The target is a transcriptional regulator of the MarR family from Lactobacillaceae, and the sequence used here may be just one domain of the protein. Its site spans a helical surface rich in basic side chains, together with neighbouring strands and loops.

Target sequence: MEDSQLLDEYVEIYMSAIKYVEDLVSQPTKAYKLSFEQFLIMKEIAEDSSVSLIDIAKKRGVTRGAISRQIRVLLKLDYISQSTDPSDRRRLILNLTPSGQQTVSELLPKVQERFSSWMMAFGKENAKQMLFLMNEFRQKVMAEEN

The starting design is a 63-residue minibinder: RDFRPSREALDLIDAFDETFDDDEADELFQEFAMAVRDADEEEQVRIVREIFAAFLERRAEEQ

Structure prediction before any mutation:
């Protein structure tokens, strides 16, 4: 297969399949005025009590400004708050408010249920193979420490 | 310990953000967040305006 034909197939499949899966799992977040990306940020804050905006930007390989804009939306929704890092007073740690914690607690099982439905339709062995190949791609092509 | 800027202050930051690139916008937000930790809502709006004015002045002097 020619490299140009392979490129075209990857783009077409990526655009249709990845977008479909994202839409499928993210649908529950709409009721809470959240994008899927914003929900994932809240989930990360829930899992790491010392995470900062800078940490999130680095982990995702995006600008601090892009994350800053998402954080401001979450602040306006009253889902997160900030506190000063005791080990570095110029660093701001992100926290969930009680409202944000409740929202994550309600959303997570709904998102997981949608993912589980997709997993059952696709097949568990197929999903494991896909995950294995995606991890191989990450390790061989996307080997970045940021 | 925990703090959250007022909605009015955040809306003002968003309005100013449209005039900046991503690095400038992040710098402004970080400076604002640190400055308003102990301020009430009305004072926060004043602080945001002061930080923005100072930022523009520094930018003009560098040019």
């Amino acid at each position: 297969m020619e490299d140009s034909q392979l490129l075209d197939e990857y783009v077409e499949i990526y655009m249709s399949a990845i977008k479909y899966v994202e839409d499928l799992v993210s649908q529950p977040t709409k009721a809470y005025k959240l994008s899927f990306e914003q929900f994932l940020i809240m989930k990360e804050i829930a899992e790491d009590s010392s995470v900062s905006l800078i940490d999130i930007a680095k982990k995702r390989g995006v600008t601090r400004g892009a994350i800053s804009r998402q954080i401001r939306v979450l602040l306006k929704l009253d889902y997160i708050s900030q506190s000063t890092d005791p080990s570095d007073r110029r660093r701001l740690i992100l926290n969930l408010t009680p409202s944000g914690q409740q929202t994550v607690s309600e959303l997570l099982p709904k998102v997981q249920e949608r993912f589980s439905s997709w997993m059952m339709a696709f097949g568990k062995e197929n999903a494991k193979q896909m995950l294995f190949l995606m991890n191989e791609f990450r390790q061989k092509v996307m080997a970045e420490e940021n | 310990r925990d703090f959250r800027p007022s909605r009015e202050a955040l809306d003002l930051i968003d309005a100013f953000d449209e005039t900046f690139d991503d690095d400038e916008a992040d710098e402004l937000f970080q400076e604002f967040a640190m400055a308003v930790r102990d301020a009430d809502e009305e004072e926060q709006v004043r602080i945001v305006r002061e930080i923005f004015a100072a930022f523009l002045e520094r930018r003009a002097e560098e040019q």

All structures and changes in binding described here are predictions of a computational model, not experimental observations.

At the start, the binder's N-terminal loop lies against a target strand. Its first helix presents D11, D14 and D17 to the target's R69, R72 and K76, while its second rests F29 against the target's L53, I71, R72 and L75. Each mutant is made from, and compared with, the best design so far.

The first substitution, R7L, replaces an arginine in the binder's first helix that hydrogen-bonds to the backbone of target K76. Predicted binding is reduced. Leucine leans on target R72 instead, and binder F3 loses contact with target S83. The new packing probably does not repay the lost hydrogen bond.

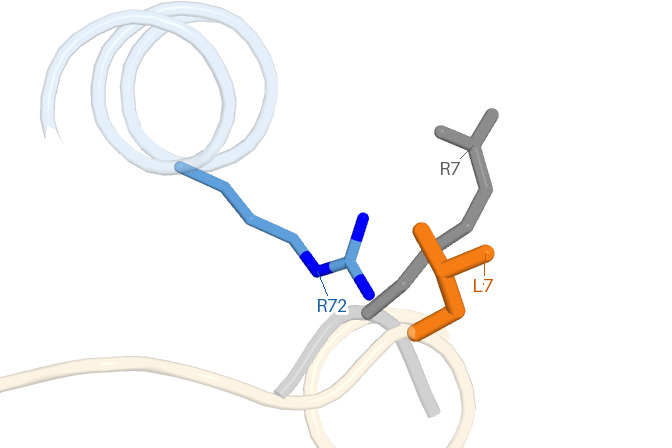
R7L near target R72, with the old binder overlaid on the new pose (old side chain gray, new one orange, target residues blue). Each close-up shows one of several predicted models, with close polar atoms joined by dashes; the text goes by what most predictions agree on, which may be fewer bonds.

In the second helix, D22R reverses the charge of an aspartate that hydrogen-bonds to target T63, touches G65 and forms a salt bridge with R69. The mutant underperforms in silico. The new arginine lies against R69, suggesting that repulsion has replaced attraction.

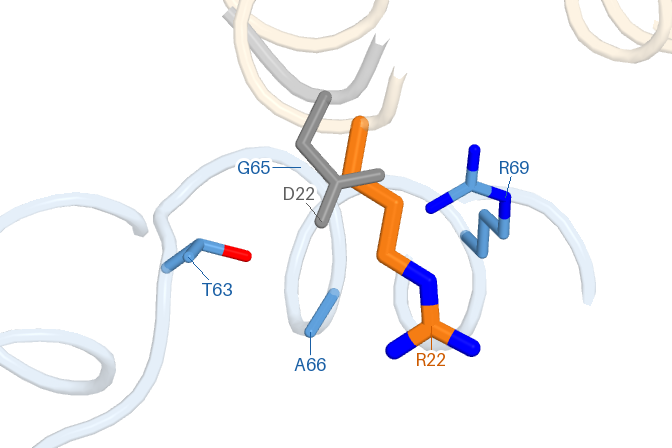
D22R with target T63, G65, A66 and R69.

A25L and Q30E alter two second-helix residues that only graze the target, the alanine at R69 and the glutamine at L53 and L92. Together they are expected to hurt. E30 gains a salt bridge to target R64, but L25 makes little contact, binder F3 loses some packing, and binder D17 loses its bridge to target R72. These losses may outweigh the gain.

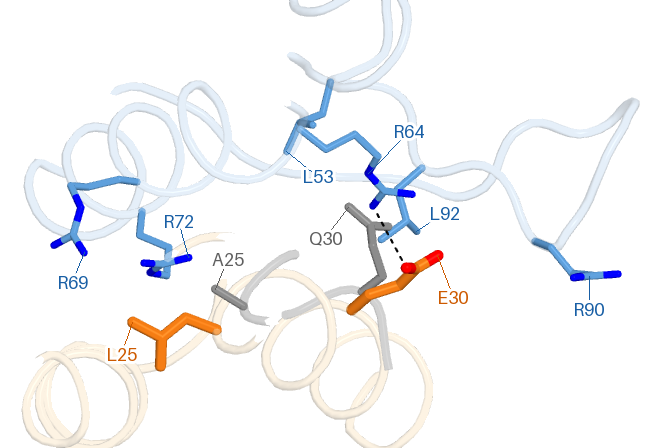
A25L and Q30E among target L53, R64, R69, R72, R90 and L92.

Q30E is next paired with E27D, which shortens a second-helix glutamate that has no stable partner on the target. The result is a predicted gain, and both substitutions are carried forward. D27 and E30 each form a salt bridge with target R64, and E30 also touches I54. Placing acids around this arginine plausibly helps, although neither substitution can be credited alone.

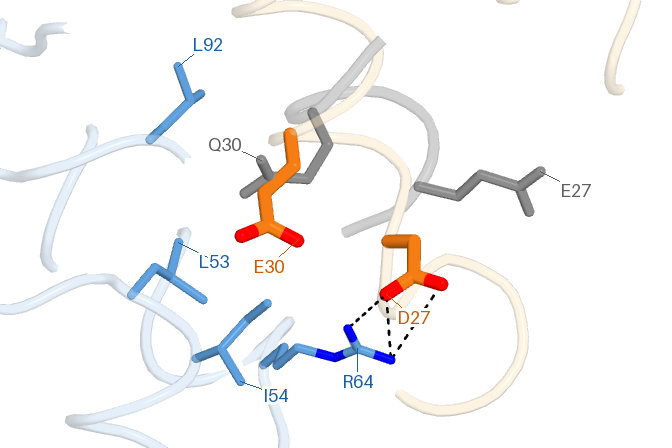
E27D and Q30E with target L53, I54, R64 and L92.

F3H and R37L change the binder's loop and second helix together. F3 shares a backbone hydrogen bond with target Q82 and nestles against Q82, S83 and L92, while R37 rests on target T84. The predicted loss is large. No reliable bound arrangement emerges, so contacts cannot show which substitution is responsible.

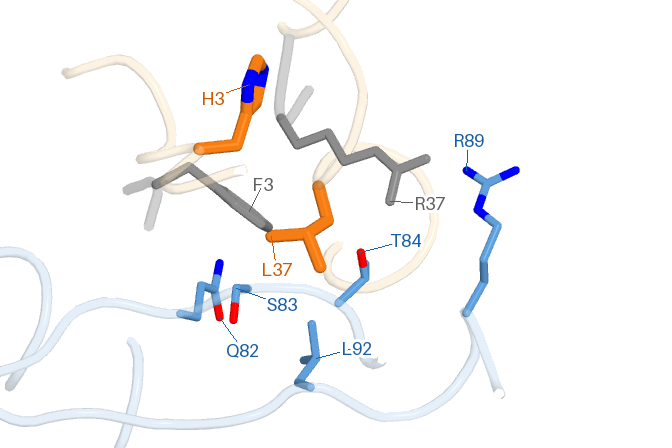
F3H and R37L beside target Q82, S83, T84, R89 and L92.

D2T replaces a loop aspartate hydrogen-bonded to target S81, and A33N enlarges a second-helix alanine that brushes target Q82 and L92. This pair underperforms in silico. N33 hydrogen-bonds to Q82 and contacts L92, but T2 hardly engages the strand, and binder D27 loses its bridge to target R64. The new contacts apparently fail to make up for those given up.

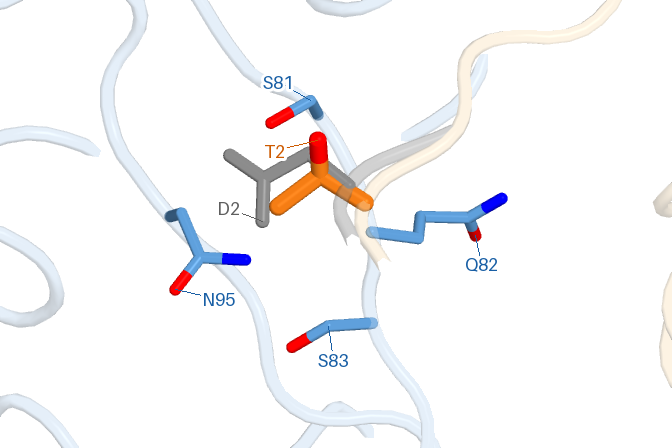
D2T with target S81, Q82, S83 and N95.

D14E adds one methylene to a first-helix aspartate that bridges target R72 and K76. Predicted binding is sharply reduced, and the binder can no longer be placed with confidence. Since the charge is the same, the reach and geometry of the shorter side chain probably matter.

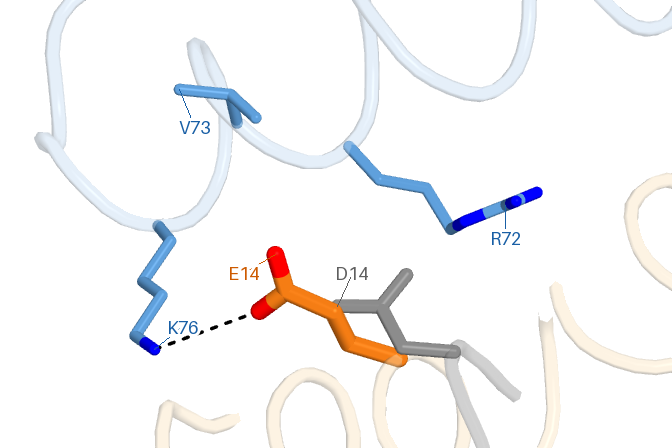
D14E near target R72, V73 and K76.

D27R puts a positive charge where the binder has an aspartate paired with target R64. It is expected to hurt. The arginine finds no lasting partner, and binder E30 slips away from target I54, consistent with R64 preferring an acid at position 27.

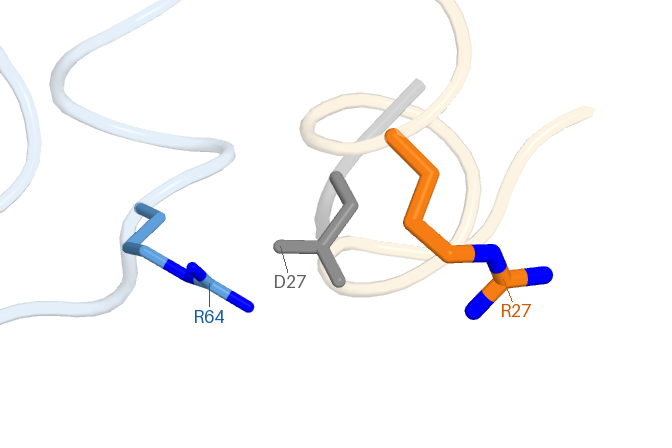
D27R and target R64.

D26W replaces a second-helix aspartate that forms a salt bridge with target R64 and hydrogen-bonds to the backbone of R64 and G65. The outcome is a predicted loss. Tryptophan lies against target L53, I54 and R64, but binder D27 loses its salt bridge and binder E30 its contact with I54. The bulky ring may displace its neighbours.

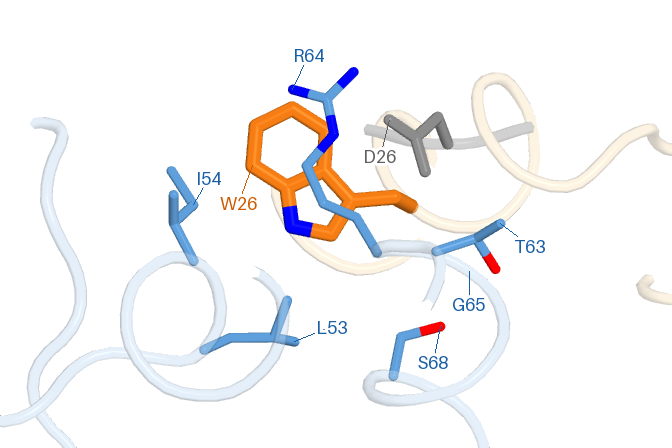
D26W among target L53, I54, T63, R64, G65 and S68.

F3L and R37S remove the binder's aromatic ring from target Q82, S83 and L92 and its arginine from target T84. Predicted binding is greatly reduced, with no dependable pose to inspect. As with F3H and R37L, the result suggests that at least one original residue is important, without identifying which.

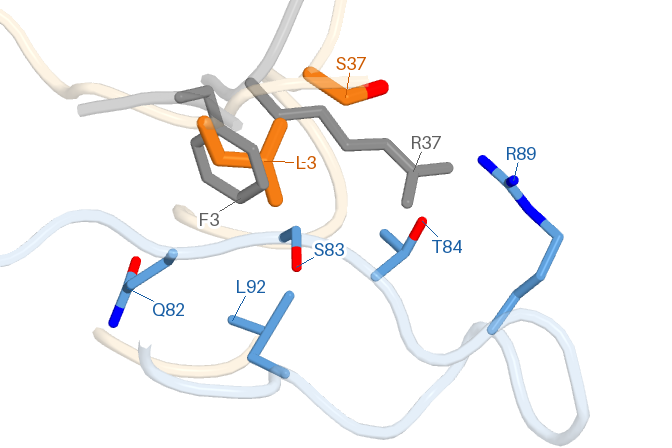
F3L and R37S beside target Q82, S83, T84, R89 and L92.

R7Y replaces an arginine that now lies against the similarly charged target K76, while D14E again lengthens the acid bridging target R72 and K76. The mutant underperforms by a wide margin in silico, and its placement is uncertain. D14E alone does much the same, so little can be learned about the tyrosine.

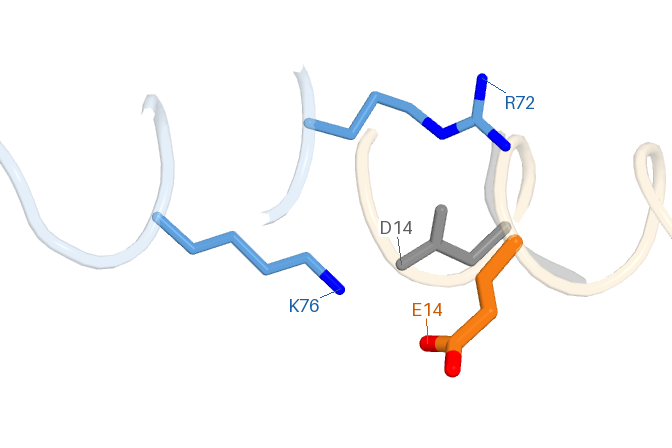
D14E near target R72 and K76, with the mutant overlaid on the earlier design's pose.

D26G removes the side chain that pairs with target R64 and hydrogen-bonds to the backbone of R64 and G65. The predicted gain is large, and this becomes the best design so far. Glycine itself only skims the target, but binder D22 gains a backbone-to-backbone hydrogen bond with G65, and binder M34 reaches target R90. Although glycine usually destabilizes a helix, here it may let the two backbones approach more closely than aspartate or tryptophan allows.

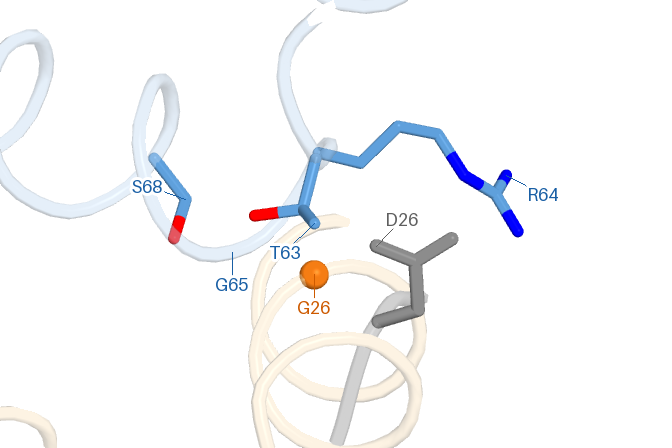
D26G with target T63, R64, G65 and S68.

D22E lengthens the acid that contacts target T63, G65 and R69, and M34L replaces a second-helix methionine resting on target R90 and L92. Predicted binding is essentially unchanged, and neither is kept. Both new residues preserve the old contacts, which may explain the tolerance, and E22 adds a hydrogen bond to T63.

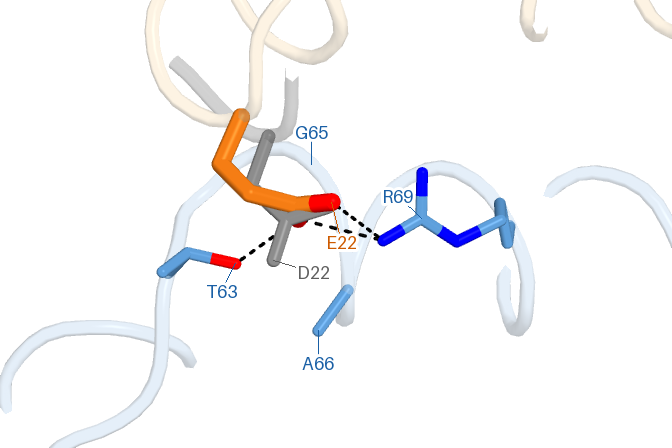
D22E in the double mutant, with target T63, G65, A66 and R69.

D22E is then made alone, at the same position facing target T63, G65 and R69. It is about neutral in silico and is not retained. The backbone hydrogen bond and salt bridge persist, and the added bond to T63 brings no evident benefit. Unlike position 14, this position seems to accommodate either acid.

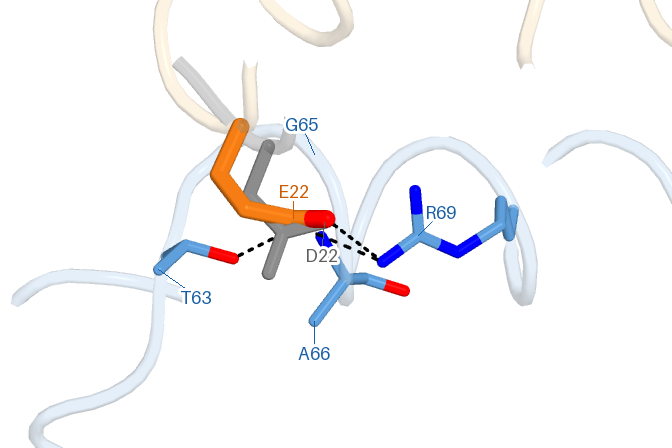
D22E alone, with target T63, G65, A66 and R69.

F3W enlarges the loop's aromatic ring where it meets target Q82, S83 and L92. There is no clear predicted gain or loss, so phenylalanine stays. Tryptophan keeps these contacts and the backbone hydrogen bond while extending to target T84, suggesting that the strand surface has room for either ring.

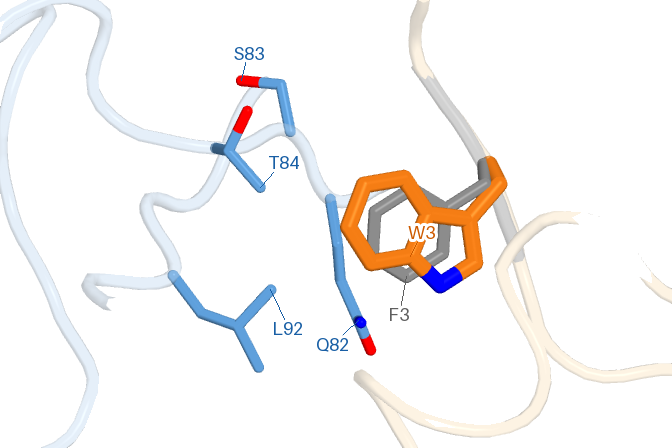
F3W against target Q82, S83, T84 and L92.

R7L returns in a design where the arginine touches target K76 without hydrogen-bonding to its backbone. Predicted binding stays about the same, and the substitution is not adopted. Leucine also rests on K76. The contrast with its earlier cost may arise because there is now no hydrogen bond to lose.

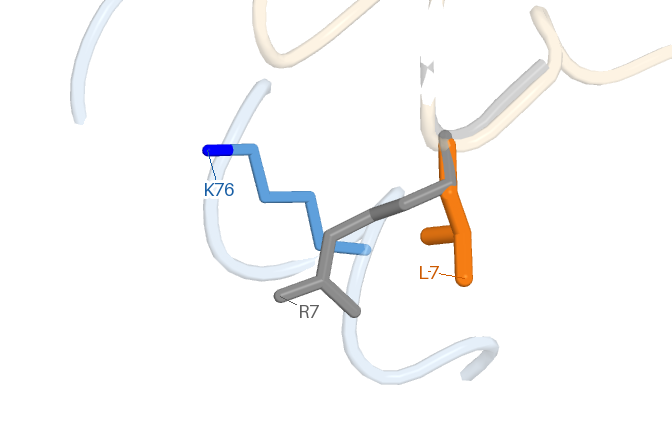
R7L beside target K76.

M34L by itself places a branched side chain where methionine meets target R90 and L92. It is expected neither to help nor to hurt appreciably, and methionine remains. Leucine touches the same residues, so a nonpolar side chain of similar size appears sufficient.

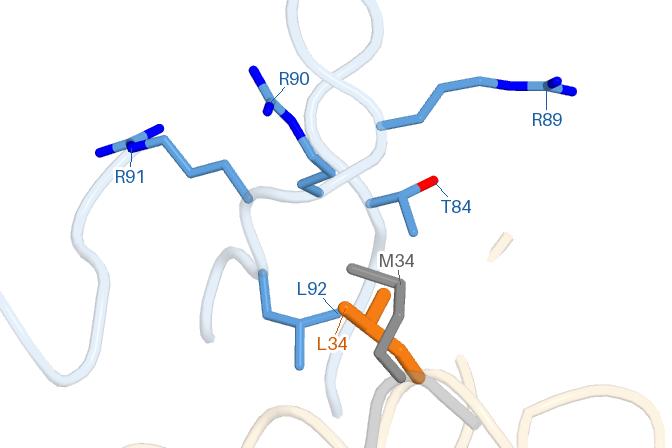
M34L with target T84, R89, R90, R91 and L92.

The best design overall carries D26G, E27D and Q30E, and it far outperforms the starting design in silico, with a confidently predicted interface.

Final sequence: RDFRPSREALDLIDAFDETFDDDEAGDLFEEFAMAVRDADEEEQVRIVREIFAAFLERRAEEQ

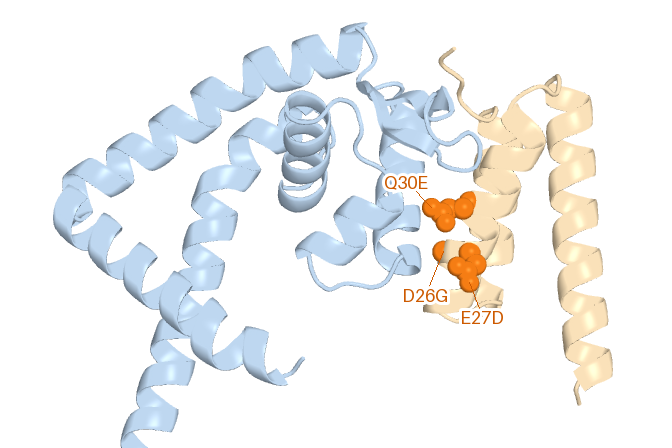
The final complex, with the target pale blue, the binder pale orange and the substitutions D26G, E27D and Q30E as orange spheres.

For this target, the predictions favor a binder that meets the basic helical surface with well-placed acids. Binder D11, D14 and D17 pair with target K76, R72 and R69, and D27 pairs with target R64. Position 14 calls for aspartate in particular, whereas position 22 takes either acid. E30 arrives with D27 but is not among the main final contacts, so its own contribution is uncertain. Glycine is favored at position 26, probably because it allows a close approach to target G65.

Nonpolar contact comes from binder P5, L10, I13 and F29 around target R72 and L75, although no mutant tests these positions. Along the target's strands, binder position 3 accepts phenylalanine or tryptophan, and position 34 methionine or leucine. The predictions argue against arginine at binder positions 22 and 27, bulk at 26, a longer acid at 14, and giving up F3 and R37 together.